# A nanobody against a phosphonate metabolism protein

On this phosphonate metabolism protein from Alphaproteobacteria, the nanobody covered a helical stretch, the strands beside it and their adjoining loops. The surface mixed charged side chains, nonpolar patches and accessible backbone.

Target sequence: MVQFPDFPANDAQPEPAWPRFAIYFAPEPGSPLAEFGANWLGRDCATGVERAQARVPGLSPDRLSAITASARNYGFHATLKAPFHLKQDRPLEALVDAAGSFAATRTPITVQLGLRSLGGFLALMMTPPDHRVMTLAADVVQELDGFRALPSDAELSRRREAELSPQQEALLQRWGYPYVMGEFRFHVTLSSRLPDGPERDSIVAALEPLVAAVTATPSTIDAIALFRQDQPGAPFVMERRFPFGG

Starting nanobody: QVQLVETGGGLVQAGGSLRLSCVASGGTFRILFMGWFRQAPGKERDFVAGIIWSDGETYYQDSVKGRFTISRDNAKNTVYLQMNSLKPEDTAVYYCKATLVLLPRRSELDSVWGRGTLVTVSS

The two are predicted to dock like this:
Amino acid sequence: MVQFPDFPANDAQPEPAWPRFAIYFAPEPGSPLAEFGANWLGRDCATGVERAQARVPGLSPDRLSAITASARNYGFHATLKAPFHLKQDRPLEALVDAAGSFAATRTPITVQLGLRSLGGFLALMMTPPDHRVMTLAADVVQELDGFRALPSDAELSRRREAELSPQQEALLQRWGYPYVMGEFRFHVTLSSRLPDGPERDSIVAALEPLVAAVTATPSTIDAIALFRQDQPGAPFVMERRFPFGG
Amino acid sequence: QVQLVETGGGLVQAGGSLRLSCVASGGTFRILFMGWFRQAPGKERDFVAGIIWSDGETYYQDSVKGRFTISRDNAKNTVYLQMNSLKPEDTAVYYCKATLVLLPRRSELDSVWGRGTLVTVSS
């Protein structure tokens, strides 16, 4: 039997507070891009409501559901600040106020999105990359870092399951997430890892007409959104959207 | 490094025809999709037509159906857009886009854009 630690009040390490929060880009609810994302992933992250998924010729509904399951759990989004626990002395209301003040100082960014792969995952990514979005993401991480609780050893171990470069390890230690600052890549995940081959080709063939319809017009990053996860394994749901001031 | 180069743009009278070409070259790759997009002055970029490389299935914006035809030449890594019955509202810069697998090592999927070719349709 594992002995429980002695918890004197002035030596107690506070447990990470649930729920977890993240700062994402997500398209405006009801917009064509948001509707594409909800129908592809099988869930509307703004409402939490499940949706029937698009049909992919040559792919069973069960297989489509399986390869989109992780992305469905997070919702159709691009990460700006990865999921974190609030510091024990920082209330949610202060985070909401800070996110709102942050957004009020920002101007919408128009970008061209296209279908790419990132480490074998299918995603919408900028084509080409836009440094203003990299700057936005870096600013979100830096300016809201004061709300982030220090990660537990378990949280660090999970983030290290990928083999991290020395730079990524340093960023993980400093910011709690390795893919920030110069390691940041804007992406909206559409699938699990898929190796090159006929299955991925069929999925891309099904995606391209849908993606072309919603990305022909450049996409506007015009808000940040606070997402909430109530407990381990629970889906993320959009708690609040903060439009940019400009 | 893969590049897309559009040709065939120009000035044409309303009711006329043009044929655009786009060649993918540079490096080693496998094409999955090629398509045409256009941007009229003061307007946002819009989808025109696309073709799935494996089976030749085609897609068109409603406003060009029956007037425009997309086709491909697999051996030349080339997509074409035959534009018939042109109207002044078809005036735009036409951009080629490709979704392709970069070979050999990582087989990464990428989207690549051309620099565009101007089509002007006069009244």
């Amino acid at each position: 039997m594992v002995q429980f630690p002695d918890f004197p009040a002035n030596d107690a390490q506070p447990e990470p507070a649930w729920p977890r929060f993240a700062i994402y880009f997500a398209p405006e609810p009801g917009s064509p891009l948001a509707e594409f994302g909800a129908n592809w992933l099988g869930r509307d992250c703004a409402t939490g409501v499940e949706r029937a998924q698009a049909r992919v010729p040559g792919l069973s509904p069960d297989r489509l559901s399986a390869i989109t399951a992780s992305a469905r759990n997070y919702g159709f989004h691009a990460t700006l600040k990865a999921p974190f626990h609030l510091k024990q002395d920082r209330p949610l209301e202060a985070l909401v106020d800070a996110a709102g003040s942050f957004a009020a100082t920002r101007t919408p960014i128009t970008v061209q999105l296209g279908l790419r792969s990132l480490g074998g995952f299918l995603a919408l990514m900028m084509t080409p990359p836009d440094h203003r979005v990299m700057t936005l993401a870096a600013d979100v991480v830096q300016e809201l870092d004061g709300f982030r609780a220090l990660p537990s050893d378990a949280e660090l171990s999970r983030r290290r399951e990928a083999e991290l470069s020395p730079q990524q390890e340093a960023l993980l230690q400093r910011w709690g997430y390795p893919y920030v600052m110069g390691e940041f890549r804007f992406h909206v995940t559409l699938s699990s890892r898929l190796p090159d081959g006929p299955e991925r080709d069929s999925i891309v063939a099904a995606l391209e007409p849908l993606v072309a319809a919603v990305t022909a017009t450049p996409s506007t990053i015009d808000a940040i959104a606070l997402f909430r996860q109530d407990q381990p394994g629970a889906p993320f749901v959009m708690e609040r959207r903060f439009p940019f001031g400009g | 490094q893969v590049q897309l180069v559009e040709t065939g743009g120009g000035l044409v009278q309303a009711g006329g025809s043009l044929r655009l070409s786009c060649v993918a070259s540079g490096g080693t790759f496998r094409i999955l999709f090629m398509g045409w997009f256009r941007q009229a002055p003061g307007k946002e970029r819009d989808f025109v037509a696309g073709i799935i490389w494996s089976d030749g299935e085609t897609y068109y914006q409603d406003s060009v159906k029956g007037r425009f035809t997309i086709s491909r030449d697999n051996a030349k890594n080339t997509v074409y857009l035959q534009m018939n019955s042109l109207k002044p509202e078809d005036t735009a810069v036409y951009y080629c886009k490709a979704t392709l697998v970069l070979l050999p090592r990582r087989s990464e999927l990428d989207s690549v854009w051309g620099r565009g070719t101007l089509v002007t349709v006069s009244s």

No binding was measured: every structure and outcome here was computed. Residues are numbered sequentially along each chain, not by an antibody scheme.

At the start, the binder's CDR1 and CDR2 lay against the helical stretch, CDR3 reached across to the strand around target Arg116, and the framework covered target Ala212 and the loop beyond. Each step made one substitution in the best design so far and was compared with that design.

## 1. V101T in CDR3

In silico, the V101T variant's affinity declined relative to the starting design. Valine only grazed target Asp196 and Arg200, as did threonine, so the contacts did not explain the loss. Valine stayed.

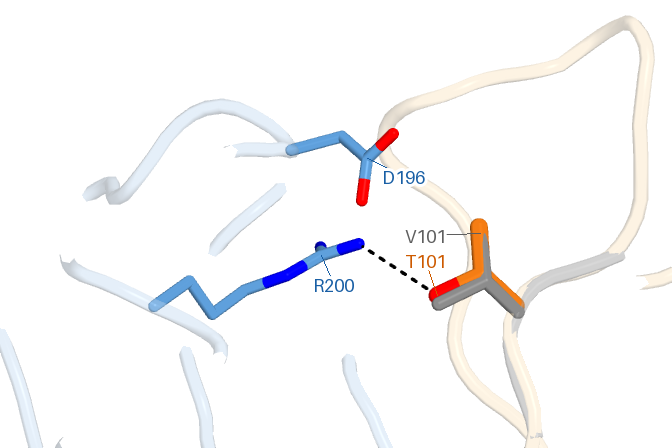
V101T near target Asp196 and Arg200, with the old side chain gray, the new one orange and target residues blue. These views use one predicted model apiece and draw its polar contacts as dashes; the description keeps to bonds found in a majority of the models.

## 2. L109T in CDR3

L109T was predicted to lower affinity sharply. Leucine had rested against target Leu115, Arg116 and Val204 while its backbone hydrogen-bonded to Ser117. Threonine remained bonded to that strand but gave up the packing on all of those side chains, and binder Ser107 lost its bond to target Arg200. A small polar residue probably suited this partly greasy site poorly. Leucine was retained.

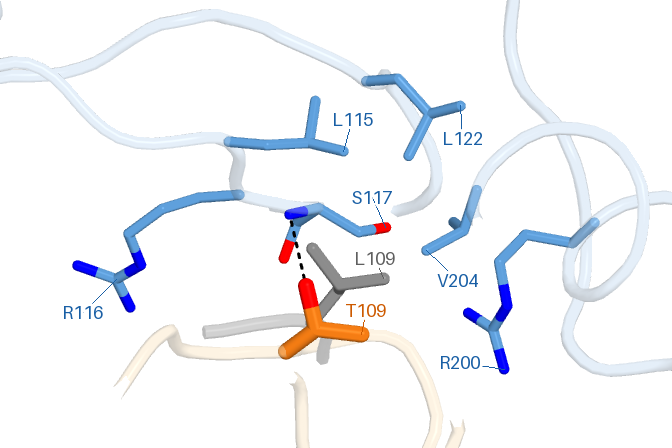
L109T among target Leu115, Arg116, Ser117, Leu122, Arg200 and Val204.

## 3. L32P in CDR1

Given L32P, the model expected diminished binding. Leucine had covered target Val204, whereas proline lay against Asp201, and hydrogen bonds from CDR3 to the target's strand backbone were lost. Trading a nonpolar partner for a carboxylate, with no favorable pairing in return, may have been the cost. The substitution was dropped.

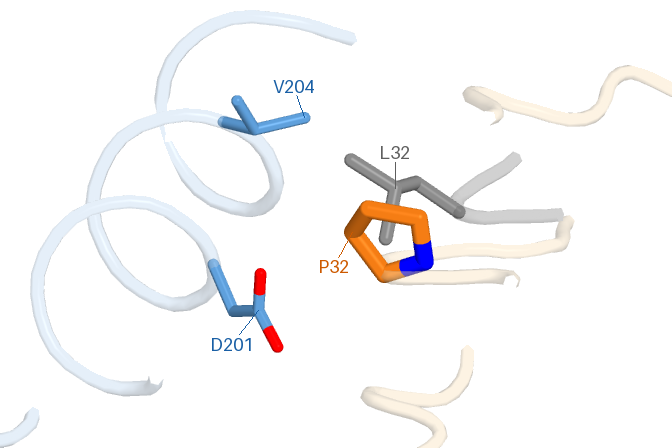
L32P beside target Asp201 and Val204.

## 4. Y59I in CDR2

With Y59I, predicted affinity decreased steeply. Both residues touched target Pro209, so the difference was not a change of partner. Aromatic faces often stack well on proline rings, which a branched aliphatic chain may have been unable to imitate. Tyrosine stayed.

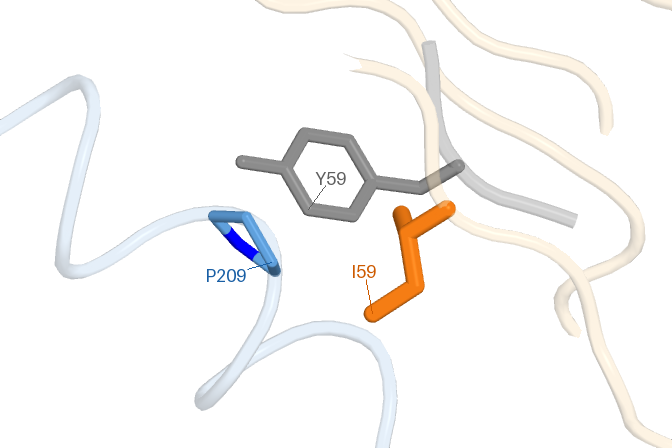
Y59I against target Pro209.

## 5. L32V in CDR1

For the L32V variant, computed affinity fell. Like proline, valine left target Val204 for Asp201. The framework also lost contacts with target Ala216 and Thr217, although binder Phe33 and Phe47 gained some along the helical stretch. Valine was plausibly too short to preserve leucine's nonpolar contact, and it was not adopted.

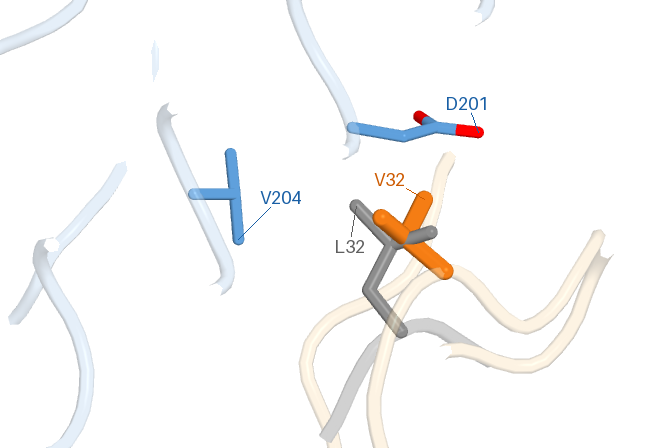
L32V beside target Asp201 and Val204.

## 6. F33W in CDR1

The binder was next modified by F33W, and its predicted affinity fell a long way. Either ring lay against target Glu208, leaving no obvious cause in the contacts. The larger indole may have fitted the space poorly. Phenylalanine was kept.

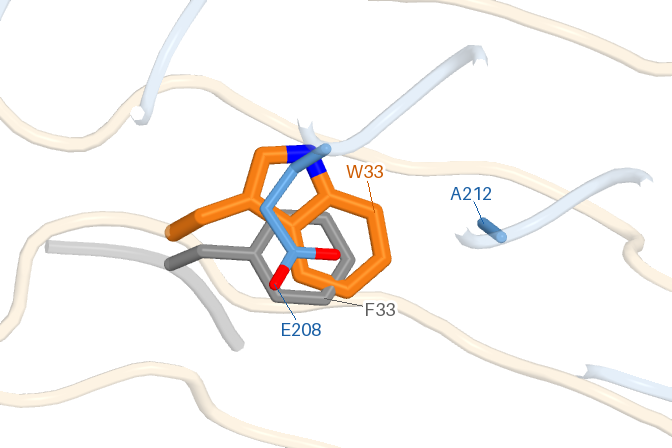
F33W with target Glu208 and Ala212.

## 7. S107G in CDR3

In silico, the S107G variant's affinity improved greatly. Serine had touched and hydrogen-bonded to target Asp196; glycine gave this up and kept only the backbone bond to Arg200. Lost contacts alone could not explain a gain, but glycine allows backbone angles that strain other residues and may have let the loop settle. This became the best design so far.

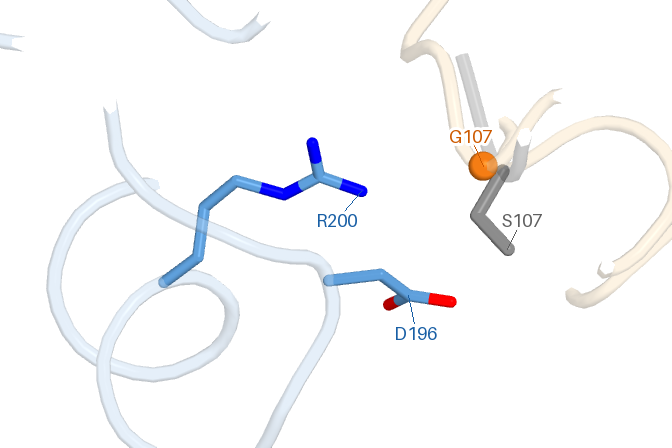
S107G near target Asp196 and Arg200.

## 8. V101Y in CDR3

Added to the Gly107 design, V101Y was expected to lower affinity substantially. Where valine had scarcely met the target, tyrosine pressed against Arg200 and hydrogen-bonded to it and to Asp201. The extra contacts did not account for the result. Since threonine had also fared worse, the position may have favored a compact, wholly nonpolar residue. Valine remained.

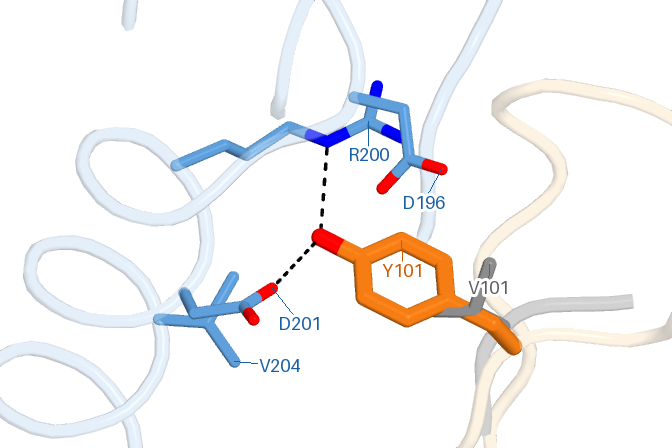
V101Y with target Asp196, Arg200, Asp201 and Val204.

## 9. L109P in CDR3

Given L109P, the model expected essentially unaltered binding. Proline, which lacks an amide hydrogen, lost leucine's packing and backbone bonds at the target strand and only brushed Asp201 and Val204. The pose shifted, and binder Phe33, Glu44 and Phe47 found new contacts with target Pro209, Pro218 and Ala213, respectively. These may have offset the losses, so the tie said little about proline in the original pose. Leucine stayed.

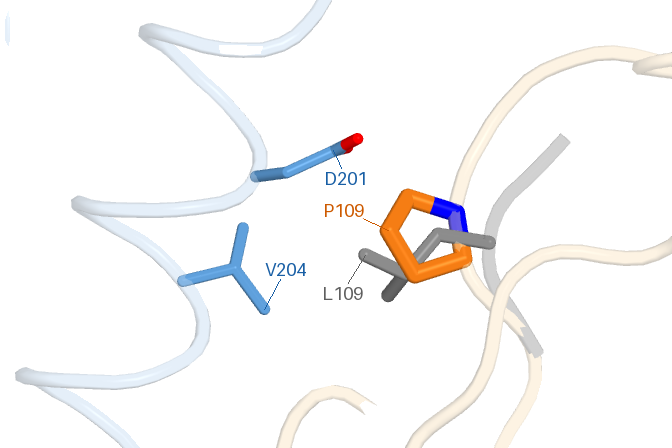
L109P near target Asp201 and Val204, with the old binder laid onto the new pose.

## 10. R30L in CDR1

With R30L, predicted affinity stayed about where it was. Arginine's salt bridges to target Asp196 and Asp201 gave way to a glancing contact with Asp201. CDR3 loosened at the target strand, while new packing appeared on Asp196, Pro209 and Pro218. Either this compensated or the bridges contributed little, as is common at protein surfaces. Arginine was retained.

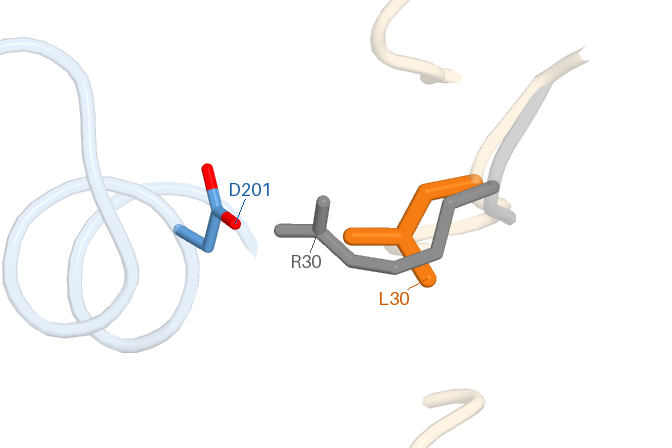
R30L near target Asp201, with the old binder laid onto the new pose.

## 11. S111F in CDR3

For the S111F variant, computed affinity rose. Serine had hydrogen-bonded to the backbone of target Leu115; phenylalanine instead spread over Leu113, Gly114, Arg116 and Thr127. Glycine leaves room on a strand's surface, and covering it with a flat ring probably outweighed the lost polar contacts, which included the salt bridge from binder Lys97 to target Glu208. The design with Gly107 and Phe111 became the best so far.

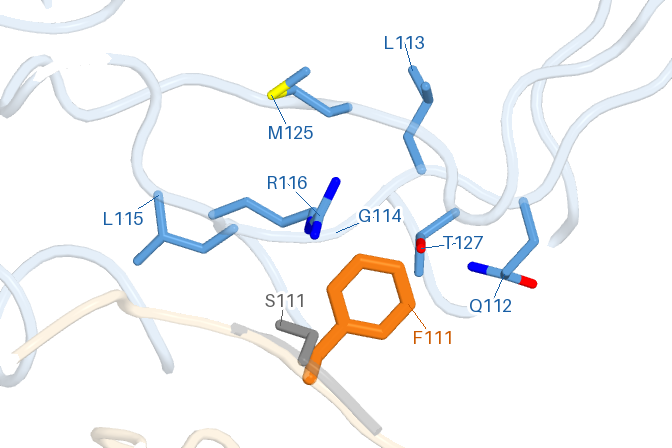
S111F over target Gln112 through Arg116, Met125 and Thr127.

## 12. L32R in CDR1

The binder then received L32R, and its predicted affinity held roughly steady. Like proline and valine, arginine abandoned target Val204 for Asp201, but it could form a salt bridge there. That pairing, with new hydrogen bonds from binder Glu108 to target Ser117 and Gly119, may have repaid the lost packing. With no clear gain, leucine stayed.

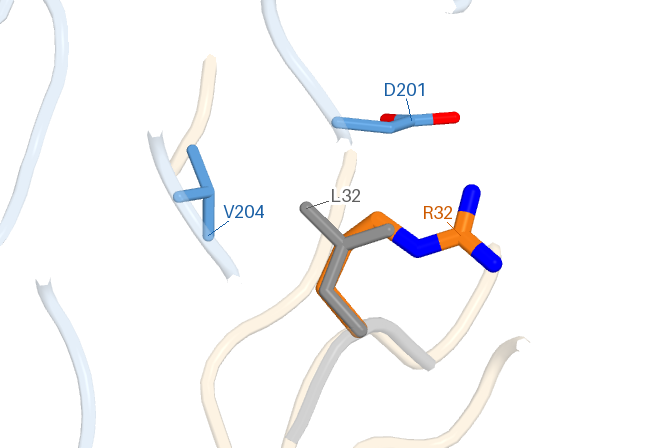
L32R beside target Asp201 and Val204.

## 13. F111M in CDR3

In silico, the F111M variant's affinity declined severely. Methionine still touched target Gly114 and Thr127 but no longer Leu113 or Arg116. The framework lost contacts with target Gln112 and Ala216, and the return of the salt bridge from binder Lys97 did not rescue the design. A flexible chain apparently could not replace the broad ring, so Phe111 was kept.

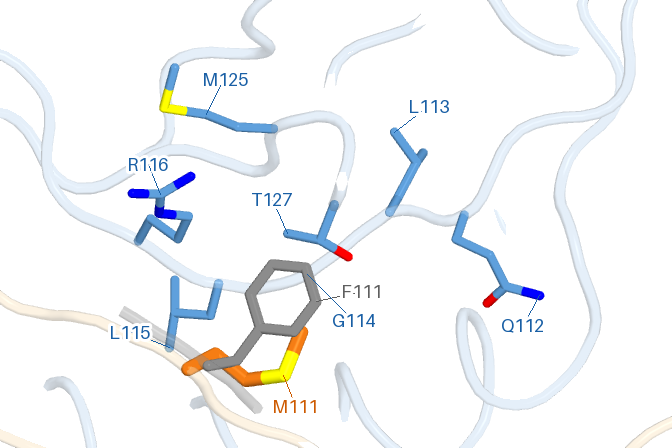
F111M over target Gln112 through Arg116, Met125 and Thr127.

## 14. I52L in CDR2

I52L was predicted to leave affinity much the same. Both isomers rested on target Ala205, whose small methyl group seemed indifferent to their branching. Isoleucine remained.

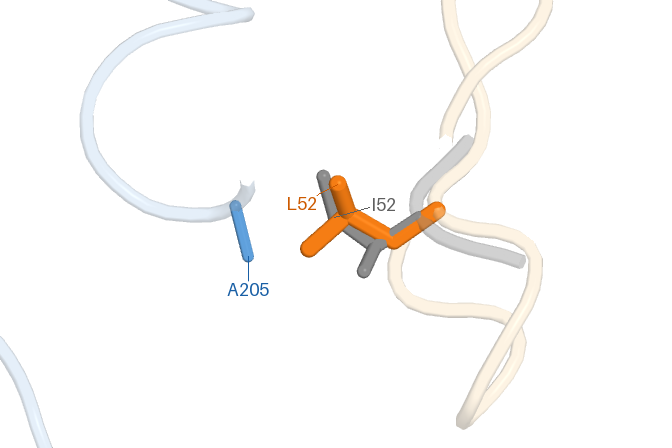
I52L against target Ala205.

## 15. L109I in CDR3

Given L109I, the model expected little change in binding. Isoleucine kept the backbone bonds to target Ser117 and the packing on Arg116, and met Arg200 instead of Leu115 and Val204. Set beside threonine's loss and proline's tie, this suggested that nonpolar character mattered more than exact partners. Leucine was retained.

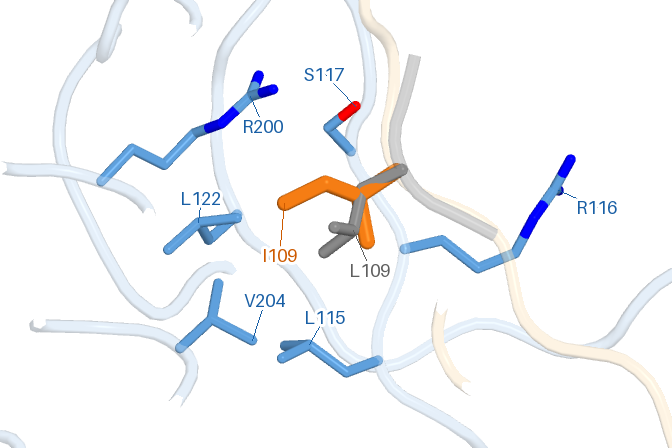
L109I among target Leu115, Arg116, Ser117, Leu122, Arg200 and Val204.

## The resulting design

The best design overall carried S107G and S111F. It was predicted to bind far better than the starting nanobody, and its interface was modelled with confidence.

Final nanobody: QVQLVETGGGLVQAGGSLRLSCVASGGTFRILFMGWFRQAPGKERDFVAGIIWSDGETYYQDSVKGRFTISRDNAKNTVYLQMNSLKPEDTAVYYCKATLVLLPRRGELDFVWGRGTLVTVSS

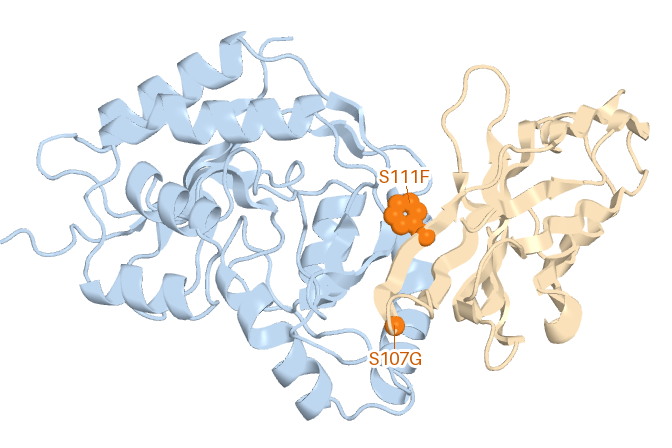
The final complex, with the target pale blue, the binder pale orange and the side chains that differ from the start as orange spheres.

## What the target asks of a binder

At the target's strand, the predictions favored an aromatic ring at binder position 111 to cover Gly114 and its neighbors, and leucine or isoleucine at 109, with its backbone bonded to Ser117. Along the helical stretch, they favored binder Gly107 bonded to target Arg200, Phe33 on Glu208 and Tyr59 on Pro209. Binder position 32 suited either leucine on target Val204 or arginine paired with Asp201, while positions 30 and 52 tolerated leucine. The framework contacts around target Ala212 and Thr217 were never tested directly.

In the binder, the predictions argued against threonine at 109, methionine at 111, proline or valine at 32, tryptophan at 33, isoleucine at 59, and threonine or tyrosine at 101. Overall, they appeared to reward well-fitted nonpolar surfaces and a flexible residue at 107 more than additional hydrogen bonds or salt bridges.